Redesigning an antibody against a Bacillaceae carrier domain-containing protein

The target, a carrier domain-containing protein from Bacillaceae, or possibly one domain of it: MTFDQFRQLIADISHAPIEAIQEHSSFRDDIGIDSLQMVNLLVAVAEKTGVSLGNLTDSDDYVSPGNLYYALFGGN

The starting antibody Fv, numbered sequentially along each chain: VH: QVQLVQSGAEVAKPGTSVKLSCKASGYTETLVFMQWVKQRPGQGLEWIGTILPPLDYLGYAQKFQGKATLTADKSSKTVYMHLSSLASEDSAVYYCARSPLVPHQSKEYWGQGTSVTVSS VL: DIVMTQSHLSMSTSLGDPVSITCKASQDISNKLAWYQQKPGQSPRRLIYSASNRAIGVPDRFTGSGAGTDFTFTISSVQAEDLAVYYCQQHYSDIITFGGGTKLEIK

Computed backbone of the complex, before any changes:
């Protein structure tokens, strides 16, 4: 999953405009994702890609699309 | 290995409250649902609610809205359930369970249960 | 709430025989159904998730099938340690519900 594909999935789930969904955007303050939408996003990413959610152990992982994408895909 | 240890049995008078705890140990995964389930003597399982502490997610069955309140202490990996305005129908065993967001990624674990007896 | 109905409160079987337990949902829940086992005096244990997948460490004799509204849990060859109450559970909605349970007894 590319970062642009990830941004589109966030848009689909949050109903936020794609231009609000940038690497450093705040999920809470800029995009407006609530906790249920975040659960749905994480489940969808895991189901589409097979990525493990077990490595999401840092509260900073959930702050922005860039942080979350790196935590999911960046460690290889 | 994951273990869920629940607090000890409670005996309480009608109209009072109790706070039950469920402490998890032996795992590194923090993004998990912590669920509470009620079982009255000789009866089936009733879901009370779910908390997902890293995201502050809370969900309750309609029947338990206002009866049960779920909280978490993220630093100690402990979740709590507060039961208010206790009545005889609240006498039950209460289980906590730890469930992954994606069922095939890890195992589901259950606590041993906490007995609550409401007597006058 | 989505009502989960297990039409049989109890079932009797003989050791080594197959047994099937049914569960019906009040609406289409896709495959968002689990089967739980609860032995006397013990906590519940999830055996099946997503209607047909065995949980980690669950013996091959336990299987699940179905989708939509009609679901079946099967033990291919009943063993003594299988004496328990079996519950279906849906998580299609944010409000989780269990079936009423089916007690398995041996003749």

Every structure and effect described here came from computer prediction rather than measurement.

Step 1. Heavy T30R, F33Y and Y57R were tested together, and the predicted verdict was strongly detrimental. Heavy Thr30 in CDR-H1 had hydrogen-bonded to the backbone of target Leu56, Phe33 had grazed target Val39, and Tyr57 in CDR-H2 had rested on target Ser35. The variant could not be placed reliably. Two long, charged arginines may have suited this largely nonpolar site poorly. The starting antibody remained the working design.

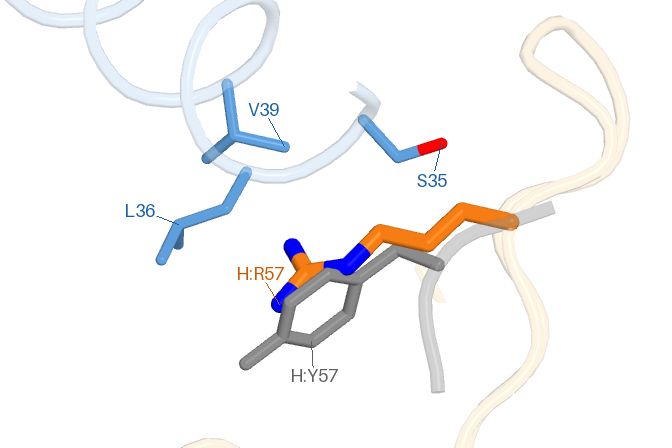
Heavy Y57R near target Ser35, Leu36 and Val39, with the old side chain gray, the new one orange and target residues blue. The close-ups each come from a single predicted structure, whose polar contacts are dashed; a bond that most other predictions lack is treated as absent in the text.

Step 2. With heavy P54A and light H91Y, the predicted interface was likely better than the working design's. Heavy Pro54 in CDR-H2 had only brushed target Tyr62, and neither Ala54 nor light residue 91 in CDR-L3 made a lasting contact. Elsewhere, heavy Leu101 reached target Leu42, and light Lys32 formed a salt bridge with target Glu47. Any benefit was probably indirect, perhaps through loop shape. Both replacements were kept.

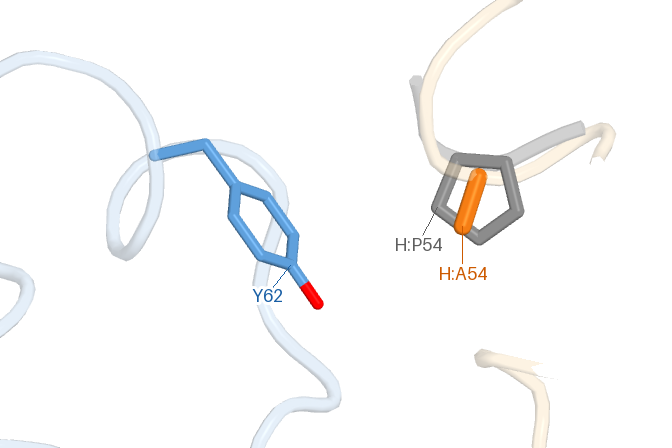
Heavy P54A beside target Tyr62.

Step 3. Incorporating heavy T30V, L31I and Y57N was predicted to reduce affinity sharply. Heavy Val30 gained contacts around target Leu56, but Ile31 traded target Leu53 and Leu56 for Tyr62. Heavy Asn57 kept target Ser35 while losing Leu36, which the larger tyrosine had reached. The light Lys32 salt bridge also disappeared. Lost nonpolar coverage may have outweighed the gains, and the replacements were dropped.

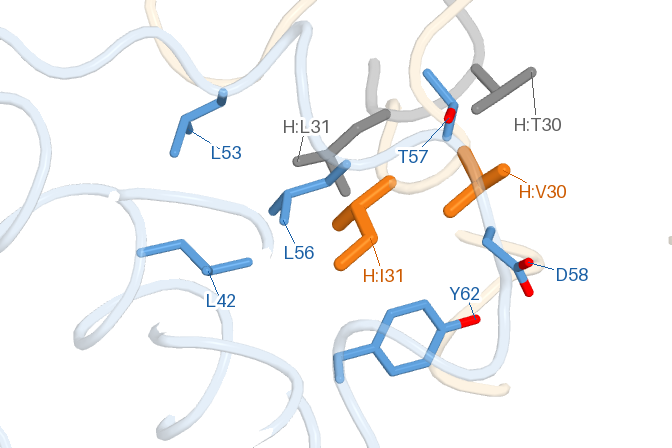
Heavy L31I and T30V among target Leu42, Leu53, Leu56, Thr57 and Tyr62.

Step 4. With heavy V102I, S106G and K107E, all in CDR-H3, the modelled grip on the target tightened. Heavy Val102 had scarcely reached target Val43, Ala46 and Leu53, whereas isoleucine, one carbon larger, settled against all three. Heavy positions 106 and 107 made no stable contact before or after. Better filling of this hydrophobic patch was a plausible explanation, though V102I was not tested alone. All three entered the working design.

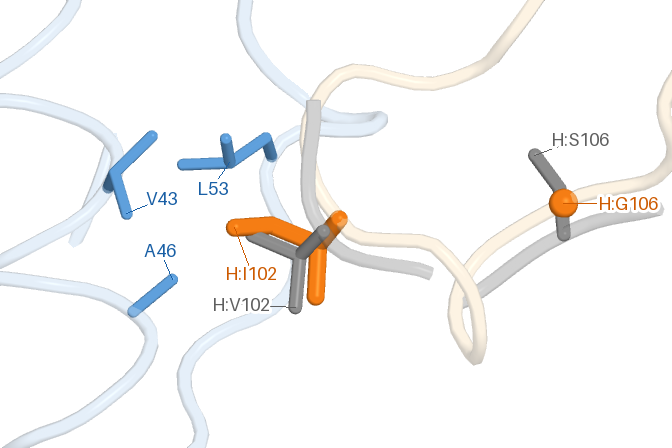
Heavy V102I and S106G, with target Val43, Ala46 and Leu53.

Step 5. For heavy L55T and I102L, the predicted change in binding was a large decrease. Heavy Leu55 in CDR-H2 had lain against target Met38 and Tyr62, but the shorter, more polar threonine held only Met38. Heavy Leu102 lost target Ala46, and heavy Leu31, Phe33 and Tyr57 each lost a contact. New hydrogen bonds from heavy Thr30 to target Leu56 apparently could not compensate. The working design was unchanged.

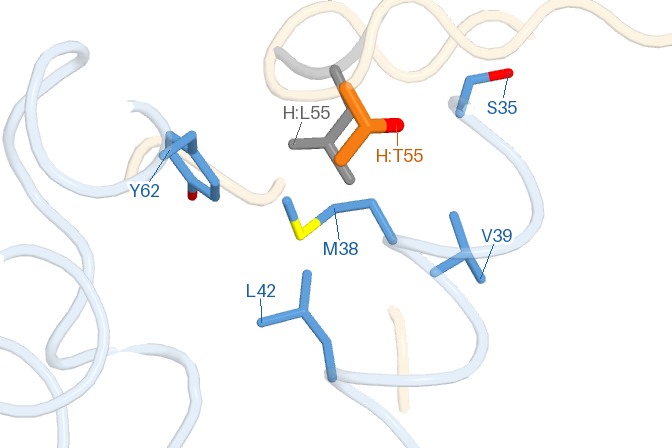
Heavy L55T near target Met38, Val39, Leu42 and Tyr62.

Step 6. The variant with heavy L55D, I102M and Q105M was predicted to bind far less tightly than the working design. No dependable pose emerged. Heavy Gln105 in CDR-H3 had hydrogen-bonded to the backbone of target Val51 and Leu53, a role methionine could not fill. Aspartate put a charge where heavy Leu55 had met target Met38, and flexible methionine displaced the close-fitting heavy Ile102. Any of these could have contributed, and none was kept.

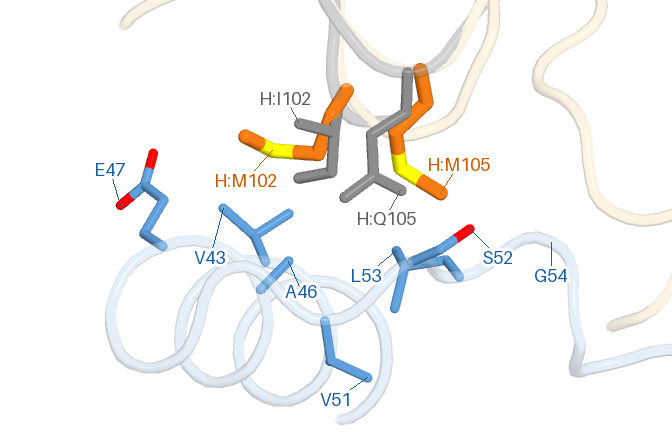
Heavy Q105M and I102M, overlaid on the earlier design's pose, near target Val43, Ala46, Val51 and Leu53.

Step 7. Heavy T30S and I102T were combined with light K32Y, and the predicted verdict was detrimental. Heavy Ser30 stayed as marginal as threonine had been. The smaller, polar heavy Thr102 retained target Val43 but lost Ala46 and Leu53. In CDR-L1, light Tyr32 offered target Glu47 a hydrogen bond in place of a salt bridge. Both the hydrophobic fit and the charge pairing seemed to suffer, and the working design stood.

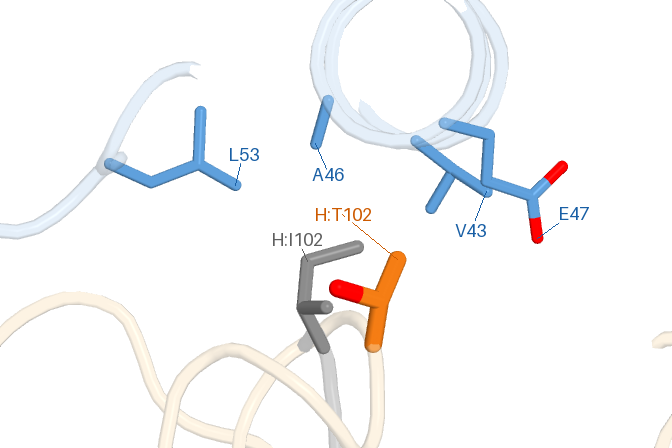
Heavy I102T beside target Val43, Ala46, Glu47 and Leu53.

Step 8. With heavy T30S, Y57F and I102L, the predicted interface was likely far worse than the working design's. Heavy Ser30 hydrogen-bonded to the backbone of target Leu56, Phe57 added target Val39, and Leu102 kept all of isoleucine's partners. Heavy Leu31 did lose target Tyr62, and heavy Phe33 lost target Val39, but the contacts did not explain so large a drop. The variant was set aside.

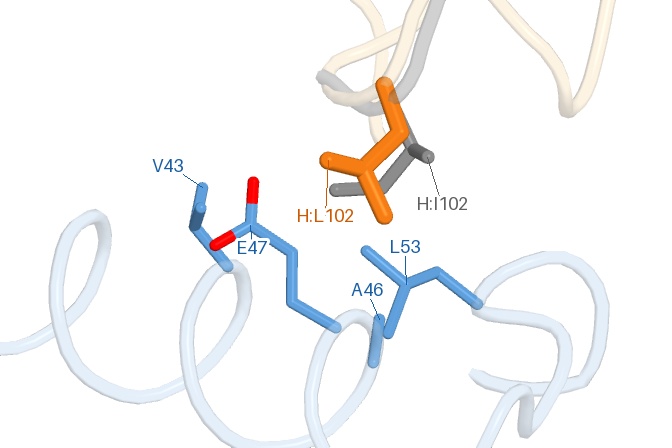
Heavy I102L beside target Val43, Ala46, Glu47 and Leu53.

Step 9. Incorporating heavy L55V and L101Y was expected to reduce affinity greatly. Heavy Val55 still touched target Met38 and Tyr62. In CDR-H3, heavy Leu101 had lain against target Leu42 and Leu53, while tyrosine met Val39 and Val43 instead. The ring may have been too bulky for leucine's place, and heavy Leu31 and Phe33 again lost contacts. Neither replacement was retained.

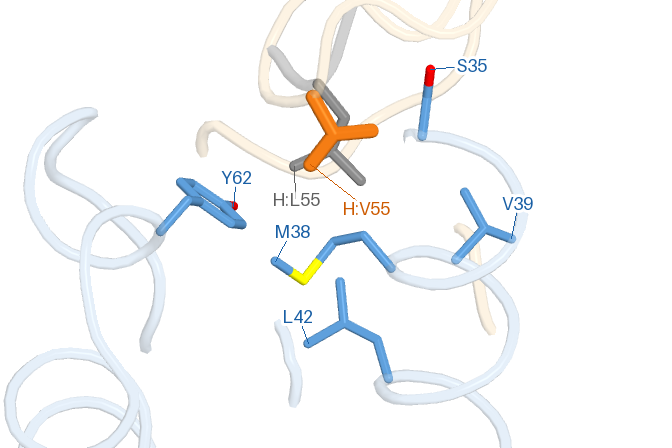
Heavy L55V near target Met38, Val39, Leu42 and Tyr62.

Step 10. With heavy D56E and Y57E in CDR-H2, the modelled grip loosened considerably. Heavy position 56 only skimmed target Ser35 with either acid. Heavy Glu57 lost target Leu36, a nonpolar neighbour probably better served by a ring than a carboxylate. Heavy Leu31, Phe33 and Leu101 also shed hydrophobic contacts. The working design stayed as it was.

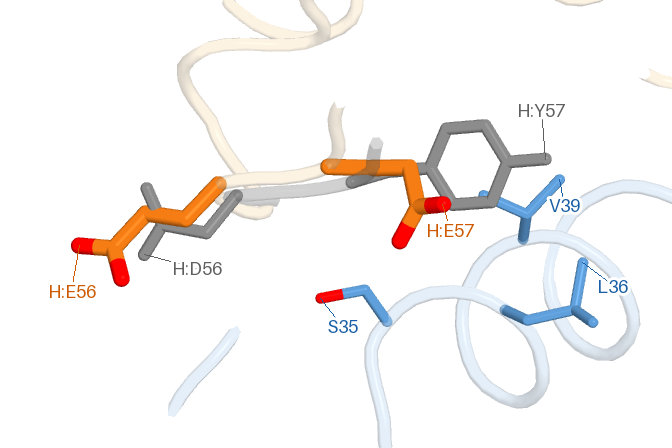
Heavy Y57E and D56E near target Ser35, Leu36 and Val39.

Step 11. For heavy D56L and L101P, the predicted change in binding was a decrease. Heavy Leu56 remained peripheral to target Ser35. Heavy Pro101 lost target Leu42 and hardly reached Leu53, and the light Lys32 salt bridge broke. Proline probably lacked leucine's reach and may have bent the loop. Both replacements were discarded.

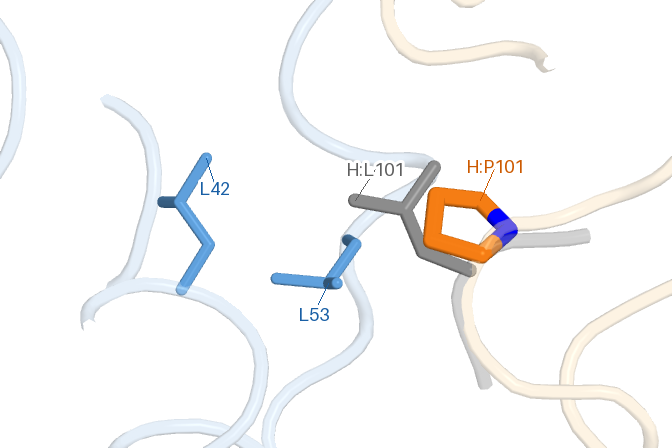
Heavy L101P with target Leu42 and Leu53.

Step 12. The variant with heavy L31Y, Y57T and L101Y was predicted to bind much less tightly than the working design. Its position on the target was uncertain. Heavy Leu31 had nestled among target Leu42, Leu53, Leu56 and Tyr62, sharing the first two with heavy Leu101. Two tyrosines may have crowded that space, while heavy Thr57 offered less surface to target Leu36. Nothing was carried forward.

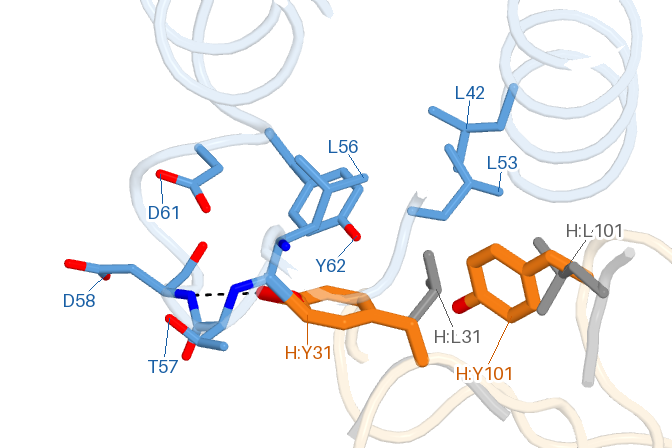
Heavy L31Y and L101Y near target Leu42, Leu53, Leu56 and Tyr62.

Step 13. Heavy L31I and F33L were combined with light D94N, and the predicted verdict was beneficial. Heavy Ile31 kept target Leu42, Leu56 and Tyr62 but released Leu53. Heavy Leu33 let go of target Val39, and light Asn94 in CDR-L3 drew back from target Leu36. Meanwhile, heavy Glu29 met target Gly54, and heavy Thr30 hydrogen-bonded to target Leu56. Those gains had also appeared in rejected variants, and L31I had featured in step 3, so the contacts left the cause unresolved. All three joined the working design.

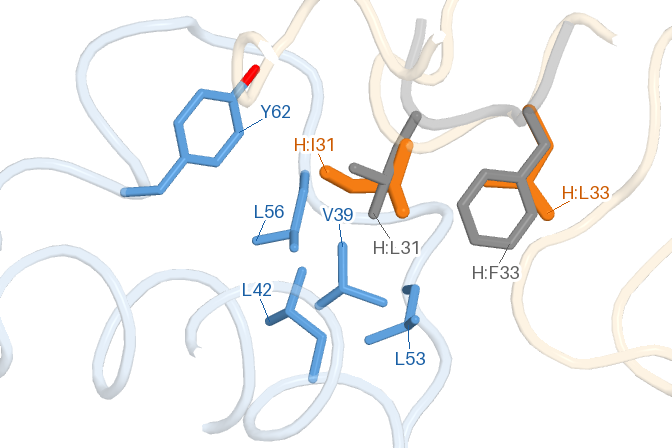
Heavy L31I and F33L with target Val39, Leu42, Leu53, Leu56 and Tyr62.

Step 14. With heavy Y57I, L101N and I102L, the predicted interface was likely much worse than the working design's. The variant had no trustworthy placement. Heavy Tyr57 had covered target Ser35, Leu36 and Val39, while heavy Leu101 and Ile102 together had covered target Val39, Val43, Ala46 and Leu53. Removing the ring and putting a polar amide into this hydrophobic cluster may both have hurt. The replacements were rejected.

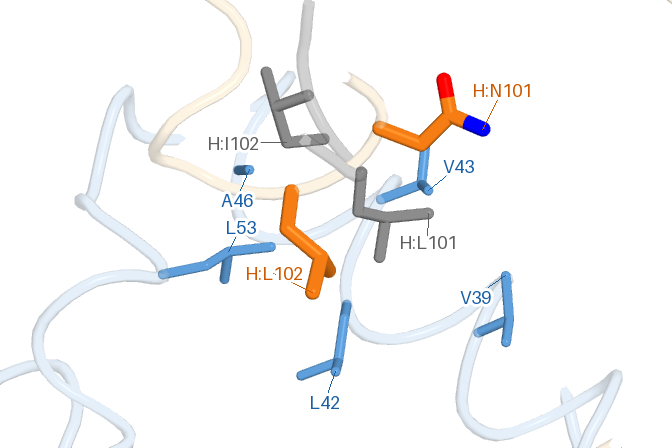
Heavy L101N and I102L, overlaid on the earlier design's pose, near target Val39, Val43, Ala46 and Leu53.

Step 15. Incorporating heavy T30I, I31F and A54N was predicted to reduce affinity substantially. Heavy Ile30 preserved threonine's packing but lost its hydrogen bonds to target Leu56 and Tyr62. Heavy Phe31 kept isoleucine's partners, and heavy Asn54 added a backbone hydrogen bond with target Tyr62. Heavy Glu29 left target Gly54. Losing threonine's polar anchoring was one possible cause, and the working design was retained.

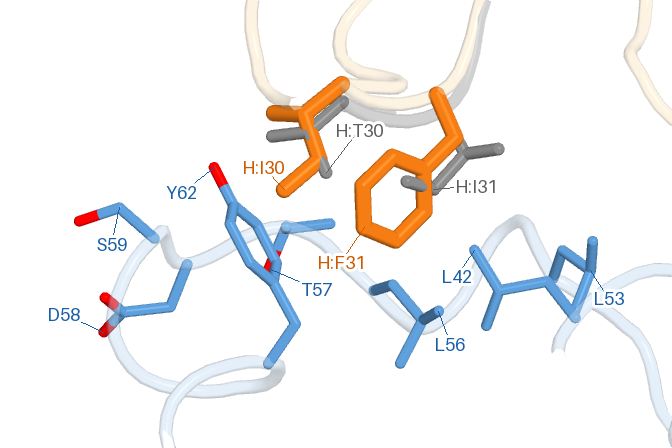
Heavy T30I and I31F among target Leu42, Leu56, Thr57 and Tyr62.

Step 16. With heavy I31F and L101Y and light N94K, the modelled grip loosened. Heavy Phe31 reached target Leu53, while heavy Tyr101 lost it. Light Lys94 gave up a faint contact with target Leu36. Heavy Ile102 also left target Val43 and Ala46, suggesting that the larger rings had displaced their neighbour. None of the three was adopted.

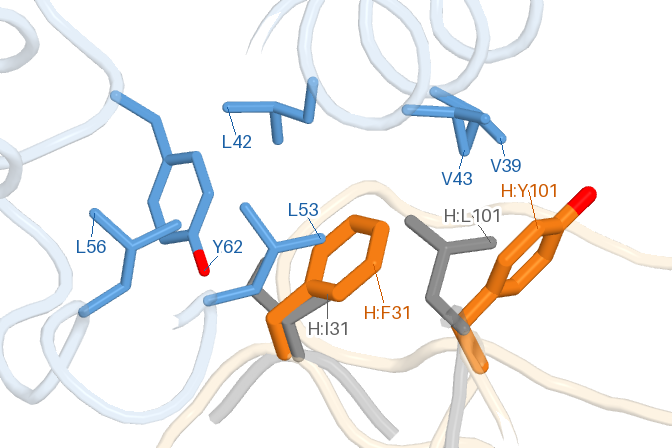
Heavy I31F and L101Y near target Val39, Leu42, Val43, Leu53 and Tyr62.

Step 17. For heavy A54I and L55W, the predicted change in binding was a decrease. Both kept their old partners, with heavy Ile54 adding target Ser59 and heavy Trp55 adding target Leu42. Heavy Tyr57, however, lost target Val39. The extra bulk may have strained CDR-H2 despite the added contacts, so the working design was left alone.

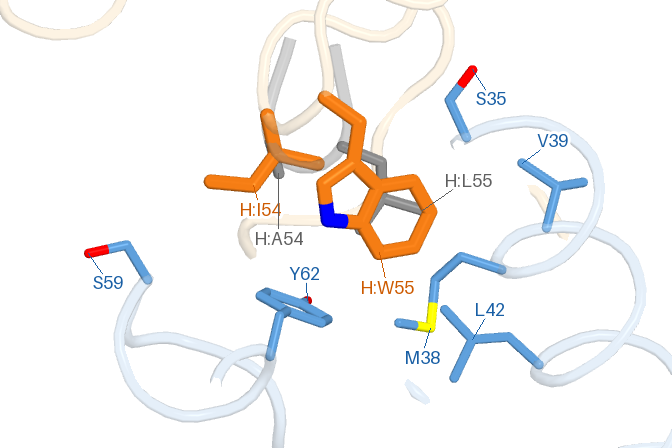
Heavy L55W and A54I near target Met38, Val39, Leu42, Ser59 and Tyr62.

The best design was the one reached in step 13. It carried heavy L31I, F33L, P54A, V102I, S106G and K107E, with light H91Y and D94N. It was predicted to bind far better than the starting antibody, through a confidently modelled interface.

Its sequence: VH: QVQLVQSGAEVAKPGTSVKLSCKASGYTETIVLMQWVKQRPGQGLEWIGTILPALDYLGYAQKFQGKATLTADKSSKTVYMHLSSLASEDSAVYYCARSPLIPHQGEEYWGQGTSVTVSS VL: DIVMTQSHLSMSTSLGDPVSITCKASQDISNKLAWYQQKPGQSPRRLIYSASNRAIGVPDRFTGSGAGTDFTFTISSVQAEDLAVYYCQQYYSNIITFGGGTKLEIK

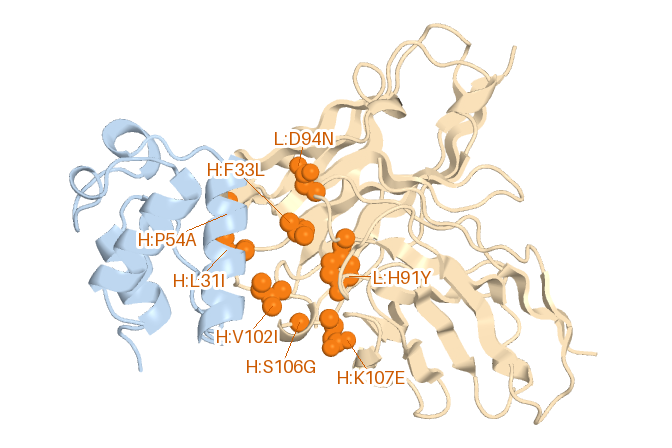
The final complex, with the target pale blue, the antibody pale orange and side chains that differ from the start shown as orange spheres.

The predictions favored medium-sized aliphatic side chains against the target's hydrophobic helical surface. Heavy Ile31 met target Leu42, Leu56 and Tyr62, and heavy Leu55 met target Met38, Val39 and Tyr62. Heavy Leu101 and Ile102 covered target Val39, Val43, Ala46 and Leu53. Alongside them, the favored design had a tyrosine at heavy 57, over target Ser35, Leu36 and Val39, and a small alanine at heavy 54.

Around this core, the predictions favored polar groups with specific partners: heavy Thr30 for the target's Leu56 backbone and Tyr62, heavy Gln105 for its Val51 and Leu53 backbone, and light Lys32 for its Glu47.

They disfavored variants with aromatic rings at heavy 31, 55 or 101, polar or charged groups at heavy 55, 101 or 102, or any tested substitute for heavy Thr30 or Tyr57. Even conservative replacements such as heavy L55V and I102L appeared only in variants predicted to bind worse. Because every step combined replacements, these preferences were inferences from whole designs, in which a close fit seemed to matter more than added contacts.